The target is a polymorphic toxin type 28 domain-containing protein.

Target sequence: MIPRGAAARREANGEVVARKPDGTPFDHIADLQQARNGLDKIRRVIERELENPGQEVTNRGLEVLMHKRDRVIYELDRMNGFLHSIGNRK

Starting nanobody, numbered sequentially along the chain: QVQLVESGGGLVQAGGSLRLSCAASGRTFSDYSMGWFRQAQGKEREFVATISRGSRITYYTNSVKGRFTISRDDATNTVYLQMNSLKPEDTAIYYCAAANTKSLLALIKPEGYDYWGQGTQVTVSS

The two are predicted to dock like this:
């Protein structure tokens, strides 16, 4: 399940779902995009370490990094798929 | 279904170079991650290198890092293995393989691949 997916979908349809104390609308689509961008940065860090591991990195440490990368890729694919699905709505 | 055909193997002196090619036919090449494996006489097939679909990551077994480079050309449906500074212990049959996954854990194991070529022999003399 995509966090705040229902709110983001309503905003894609033009609805203001919630407002901040200063009266400006929350932007759940933008929040989700920011979360996705942060996760993509984490993916890049992991992949750089996998390509150039430090000298003390063990085979077990490499397997942990591979597992973390695979999980991050899975979550990015889900988030990107959702964002594309609401971006194609008008 | 994907059909894979390796070429470029042969006999080379230690310190030399070879470039292996793997031509893929069939459906969408860009949907597949590609790998190279090798099998020396009397040994199990071992992982050499992989390049994920979309060319997002390349990964190498430790014994070939800095000497071998995997690359792909989606326009010609071809994956390459440039092998430099060859050693006698690199002697093996080299296999090209394809998988519909991005999982690096799967891509470093033979069991992670669905399609295999028939192999090309590389022999490095001392």

Every structure and outcome we discuss comes from a predictive model rather than a measurement, and real binding may differ.

## Design 1: L104->T

We begin in the binder's CDR3, where L104 rests against target M66 and hydrogen-bonds through its backbone to target D70. L104->T: a worse binder, by prediction. The model finds no convincing placement for it. Threonine keeps the backbone groups, so the likely problem is a shorter, more polar side chain covering the methionine poorly.

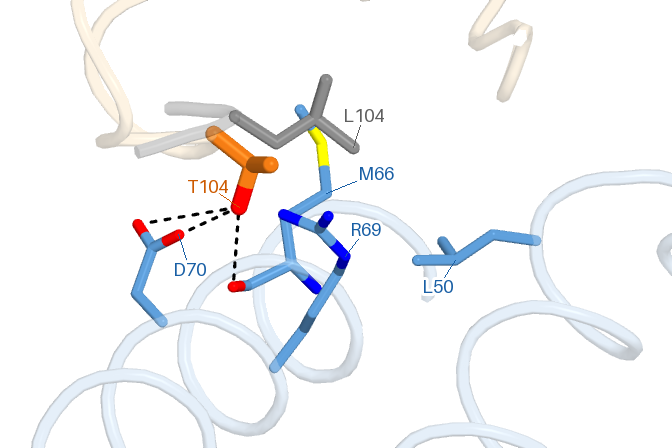
L104->T, with the old side chain in gray, the new one in orange, and target L50, M66, R69 and D70 in blue. Here and below, any dashes link polar atoms that lie close in one sampled model; the text counts only contacts that most of the models share.

## Design 2: L105->F

Next door, binder L105 lies against target M66 and H67. Versus the parent sequence, still our starting nanobody, the L105->F variant is predicted to be the weaker binder. Its position on the target becomes uncertain. Both side chains are hydrophobic, so I suspect shape: a broad, rigid ring may not fit where leucine does.

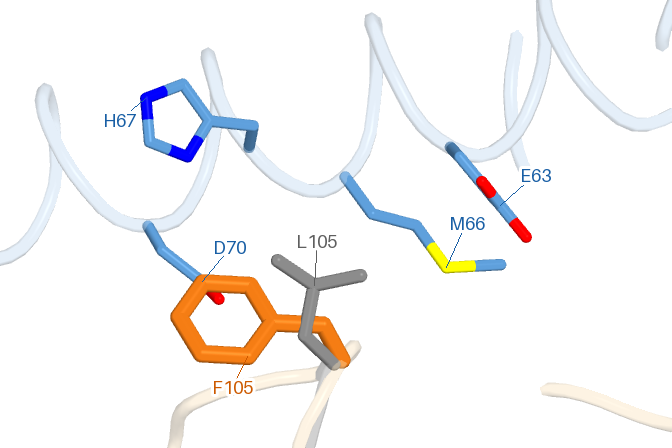
L105->F overlaid on the parent pose, with target E63, M66, H67 and D70.

## Design 3: K102->D

Also in CDR3, binder K102 forms a salt bridge with target D77 and a backbone hydrogen bond to target R69. With K102->D installed, we expect an inferior binder. No reliable complex emerges. Reversing the charge presumably turns attraction to D77 into repulsion.

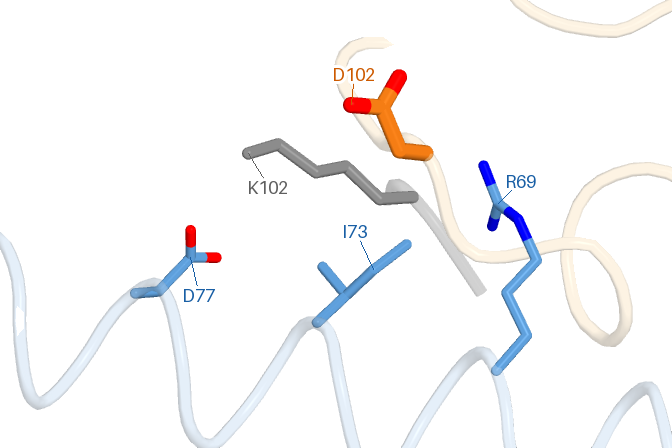
K102->D, with target R69, I73 and D77.

## Design 4: T58->N

Over in CDR2, binder T58 only grazes target E51. Once T58->N is introduced, the predicted interaction stays about the same. Asparagine grazes E51 too, suggesting that this side chain contributes little. The parent sequence keeps its threonine.

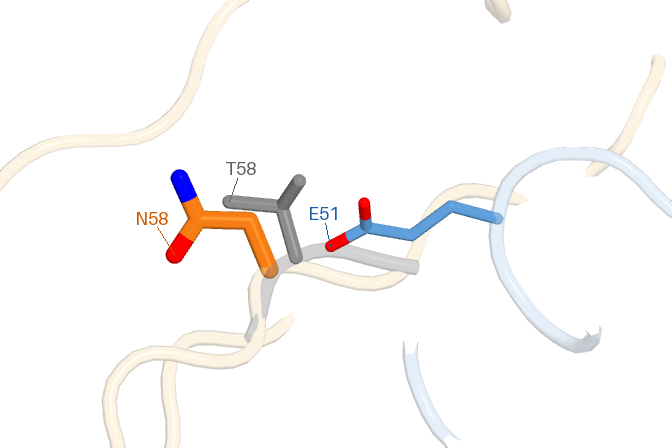
T58->N, with target E51.

## Design 5: Y59->W

Its CDR2 neighbor, Y59, leans on target L50 and M66. The binder with Y59->W is expected to bind less avidly than the parent sequence. The model cannot place it with confidence. Being aromatic seems insufficient here, perhaps because tryptophan is too bulky or lacks tyrosine's hydroxyl.

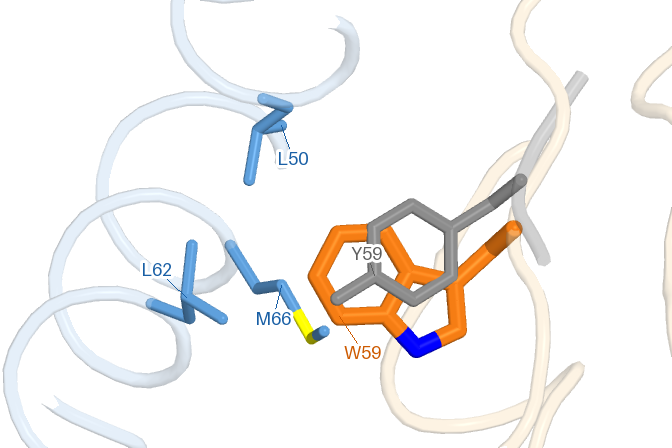
Y59->W, with target L50, L62 and M66.

## Design 6: I108->T

Back in CDR3, binder I108 also touches target M66. I108->T: a worse binder in the model, with no settled pose. Threonine branches as isoleucine does but is smaller and carries a hydroxyl, probably making a poorer partner for the greasy methionine.

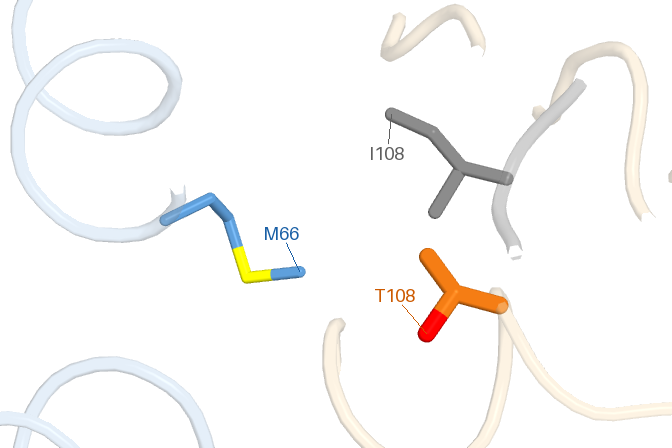
I108->T, with target M66.

## Design 7: S103->G

Binder S103, in CDR3, hydrogen-bonds to target D70. Versus the parent sequence, the S103->G variant is computed to be the weaker binder. Its docking is uncertain. Glycine offers D70 no side chain, and it may also loosen the loop.

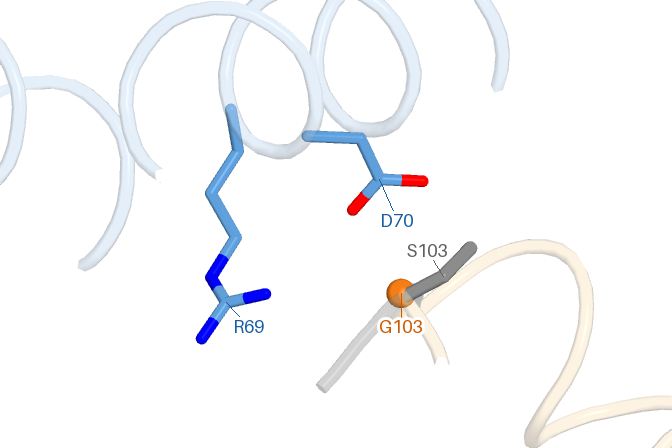
S103->G overlaid on the parent pose, with target R69 and D70.

## Design 8: S103->A

Take the same serine, bonded to target D70, and remove only its hydroxyl. With S103->A installed, the prediction is an inferior binder, again without a dependable pose. Alanine lacks glycine's flexibility, so the simpler explanation for both results is a contact lost with nothing to replace it.

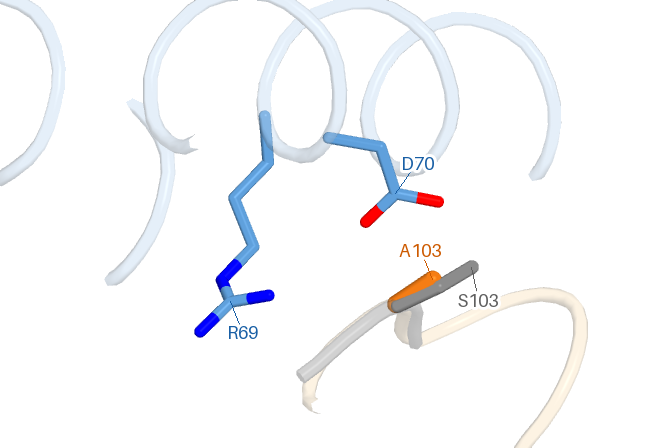
S103->A overlaid on the parent pose, with target R69 and D70.

## Design 9: I57->M

In CDR2, binder I57 sits against target E47, L50 and R69. Once I57->M is introduced, the modelled interaction strengthens, and this becomes our parent sequence. Yet methionine retains only the E47 contact, so the contacts don't explain the gain. Its flexible, unbranched chain may simply be easier to accommodate.

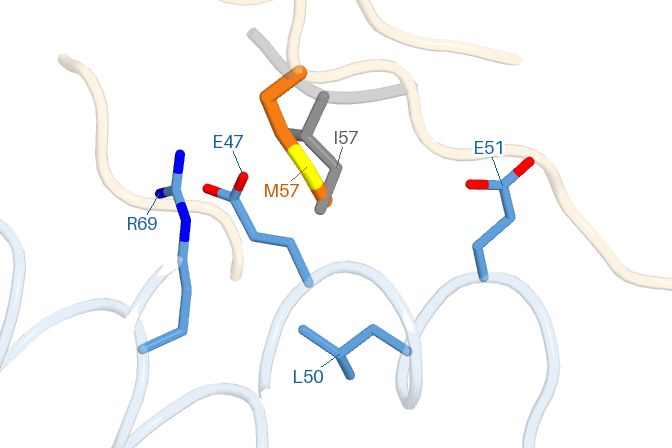
I57->M, with target E47, L50, E51 and R69.

## Design 10: M57->R

That methionine now touches target E47. The binder with M57->R is predicted to bind far less avidly than the parent sequence, and no credible pose remains. You might have expected a salt bridge to the glutamate. But target L50 and R69 are also nearby, and a positive charge may suit neither.

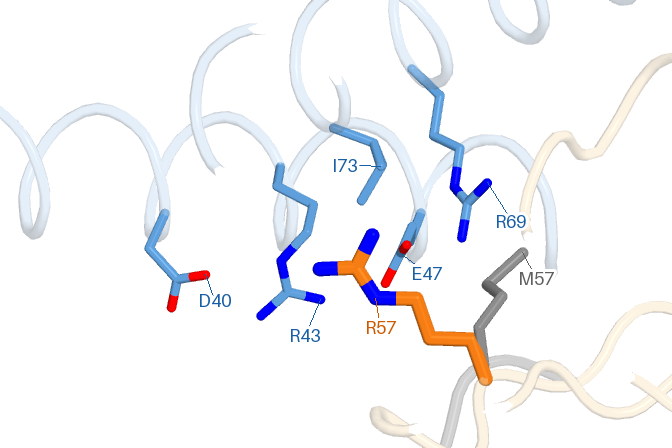
M57->R overlaid on the parent pose, with target D40, R43, E47, R69 and I73.

## Design 11: Y59->G

We return to binder Y59 and its contacts with target L50 and M66. Y59->G: a much worse binder, the model predicts, and one it cannot dock reliably. Removing the ring probably leaves that hydrophobic patch uncovered. Together with the tryptophan result, this suggests a fairly specific fit.

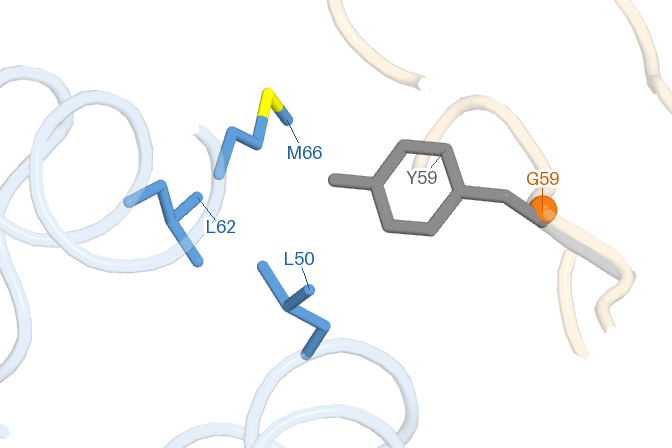
Y59->G overlaid on the parent pose, with target L50, L62 and M66.

## Design 12: S103->Y

Binder S103 still makes its hydrogen bond to target D70. Versus the parent sequence, the S103->Y variant is predicted to be the stronger binder, and we carry it forward. Tyrosine gives up that bond and spreads across target D70, I73 and Y74. So the bond appears dispensable when broad packing takes its place, something glycine and alanine cannot offer.

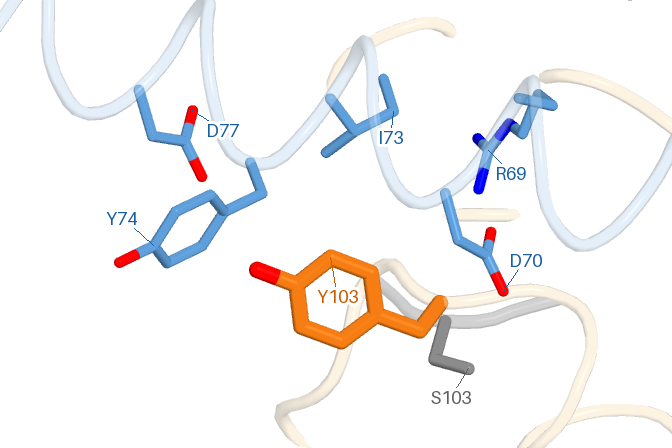
S103->Y, with target R69, D70, I73, Y74 and D77.

## Design 13: S52->F

Binder S52, in CDR2, just brushes target R69. With S52->F installed, we expect a far inferior binder. The model no longer settles on a complex. A light contact need not mean spare room: the ring may crowd R69 or the binder's own loops.

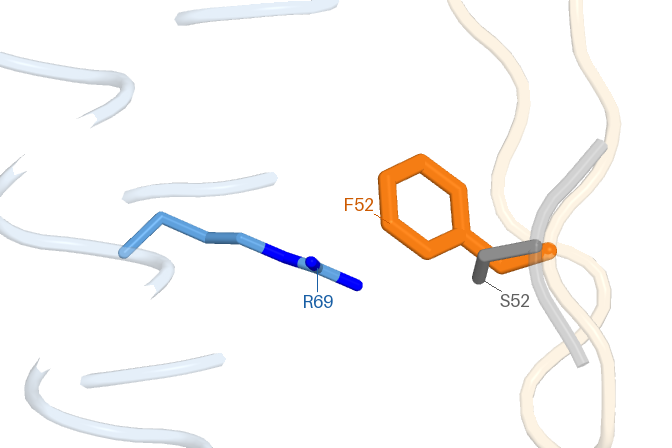
S52->F overlaid on the parent pose, with target R69.

## Design 14: I108->L

Now we revisit binder I108, resting on target M66, and move its branch point outward. Once I108->L is introduced, the computed interaction strengthens, giving us a new parent sequence.

Leucine reaches target E63 as well as M66, and the pose shifts. Binder M57 leaves target E47, while binder Y59 gains packing against target N59 and L62 and a hydrogen bond to target E63. Leucine preserves the hydrophobic character that threonine reduces, and its shape probably allows this new seating. Notice how a small CDR3 mutation changes what CDR2 touches.

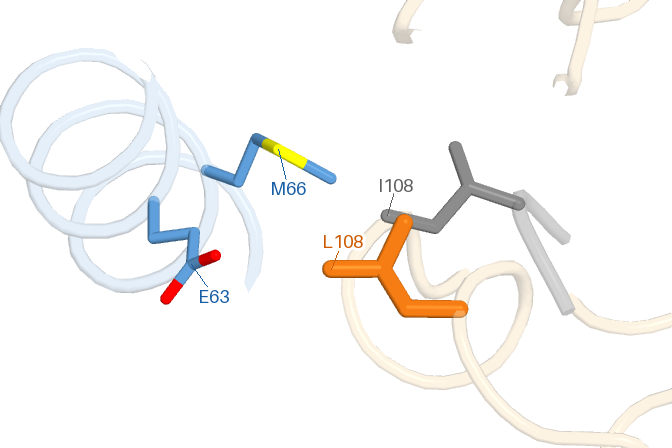
I108->L, with target E63 and M66.

## Design 15: K102->Q

Binder K102 now lies along target I73, besides its salt bridge to D77 and backbone bond to R69. The binder with K102->Q is expected to bind less avidly than the parent sequence.

Of those contacts, only the backbone bond survives. Binder M57 regains target E47, and binder T58 makes a backbone hydrogen bond to target E51, but binder Y59 loses its newly acquired contacts. With both aspartate and neutral glutamine faring worse, lysine's charge and reach probably matter.

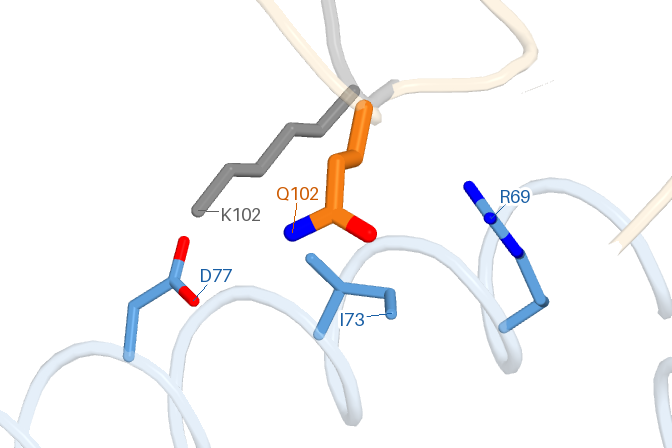
K102->Q, with target R69, I73 and D77.

## Design 16: Y103->G

Binder Y103 covers target D70, I73 and Y74. Y103->G: a much worse binder by prediction, with no trustworthy pose. Glycine costs more here than it did against serine, plausibly because the parent sequence now has a whole ring's packing to lose.

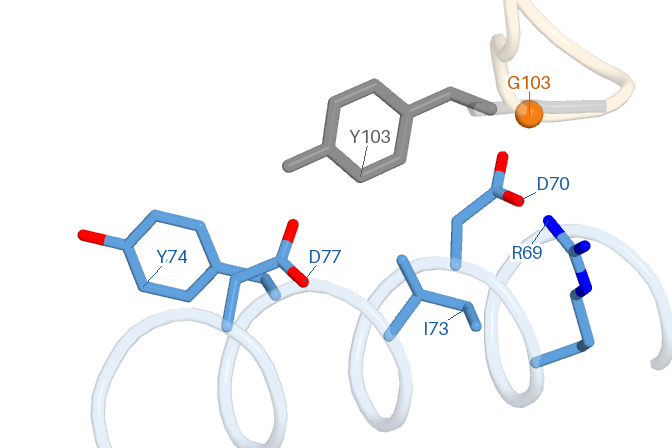
Y103->G overlaid on the parent pose, with target R69, D70, I73, Y74 and D77.

## Design 17: M57->D

In the shifted pose, binder M57 rests on target L50. Versus the parent sequence, the M57->D variant is predicted to be by far the weaker binder, and its placement is unresolved. Aspartate would put a negative charge beside leucine and near target E47 and E51. Recalling arginine, we can infer that this position prefers an uncharged, hydrophobic side chain.

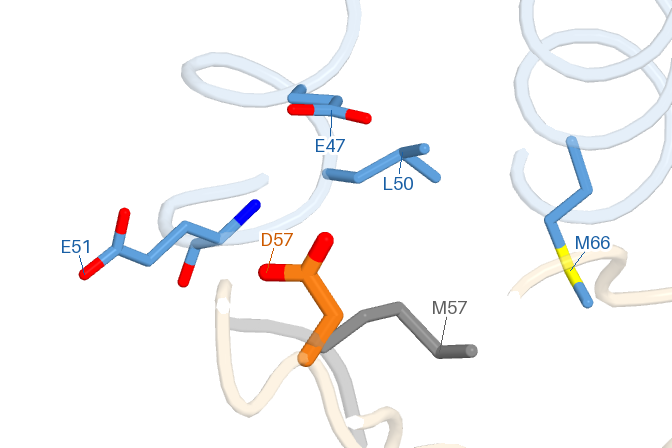
M57->D overlaid on the parent pose, with target E47, L50, E51 and M66.

## Design 18: Y59->D

Binder Y59 now nestles against target N59, L62, E63 and M66, hydrogen-bonding to E63. With Y59->D installed, the model predicts a far inferior binder and offers no firm pose. Aspartate likely does double damage, removing the ring's packing and bringing a like charge toward E63.

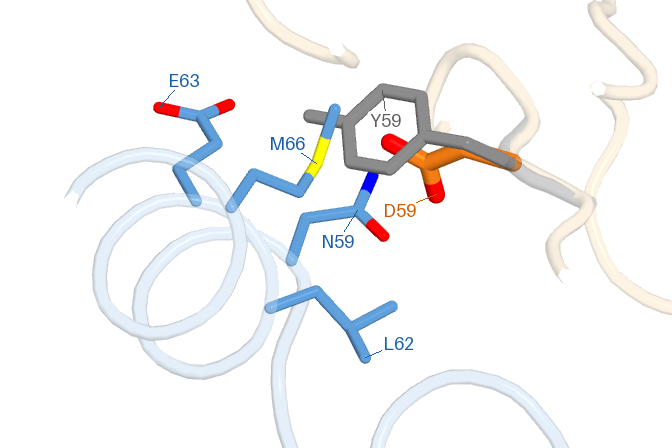
Y59->D overlaid on the parent pose, with target N59, L62, E63 and M66.

## Design 19: Y103->L

Consider binder Y103 again, spanning target D70, I73 and Y74. Once Y103->L is introduced, the predicted interaction weakens.

Leucine holds D70 and I73 but misses Y74, and the pose moves. Binder S55 gains a hydrogen bond to target E47, and binder M57 meets target E47 and E51, while binder Y59 loses its packing on target N59 and L62 and its bond to E63. Leucine apparently supplies enough surface to dock, but lacks tyrosine's reach.

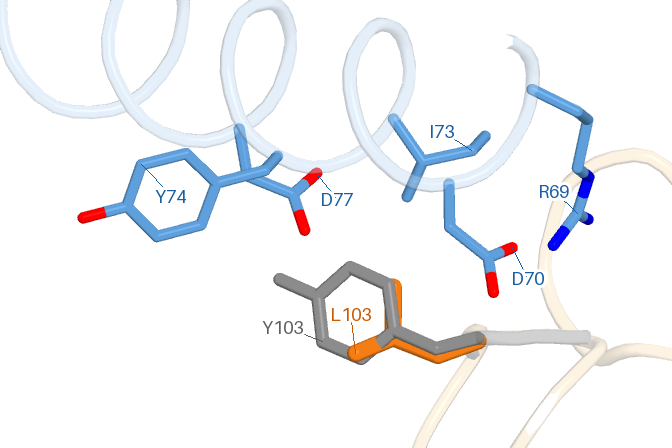
Y103->L, with target R69, D70, I73, Y74 and D77.

## What the target asks for

The best design carries I57->M+S103->Y+I108->L. It is predicted to bind far better than the starting nanobody, though its modelled interface is only moderately certain.

Final sequence: QVQLVESGGGLVQAGGSLRLSCAASGRTFSDYSMGWFRQAQGKEREFVATISRGSRMTYYTNSVKGRFTISRDDATNTVYLQMNSLKPEDTAIYYCAAANTKYLLALLKPEGYDYWGQGTQVTVSS

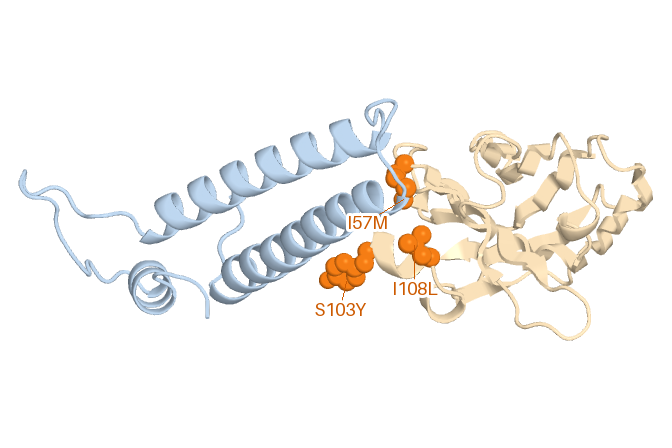
The final complex, with the target in pale blue, the binder in pale orange and the mutated side chains as orange spheres.

The predictions favor a binder that surrounds target M66, on a largely helical surface, with hydrophobic side chains. In CDR3, that means leucines at 104, 105 and 108, the first two also making backbone hydrogen bonds to target D70. Beside them, the model prefers lysine at 102 to pair with target D77, and tyrosine at 103 to reach across target I73 and Y74.

In CDR2, it favors methionine at 57, against target L50, and tyrosine at 59, packing on target L62 and M66 and bonding to E63. Binder framework residues Y60, N62 and K65 add hydrogen bonds to target N59, though no mutation tests their worth.

The predictions argue against either charge at binder position 57, losing the positive charge at 102, and small side chains at 59 or 103. They also discourage threonine at 104 or 108, and extra bulk in the form of phenylalanine at 52 or 105 or tryptophan at 59.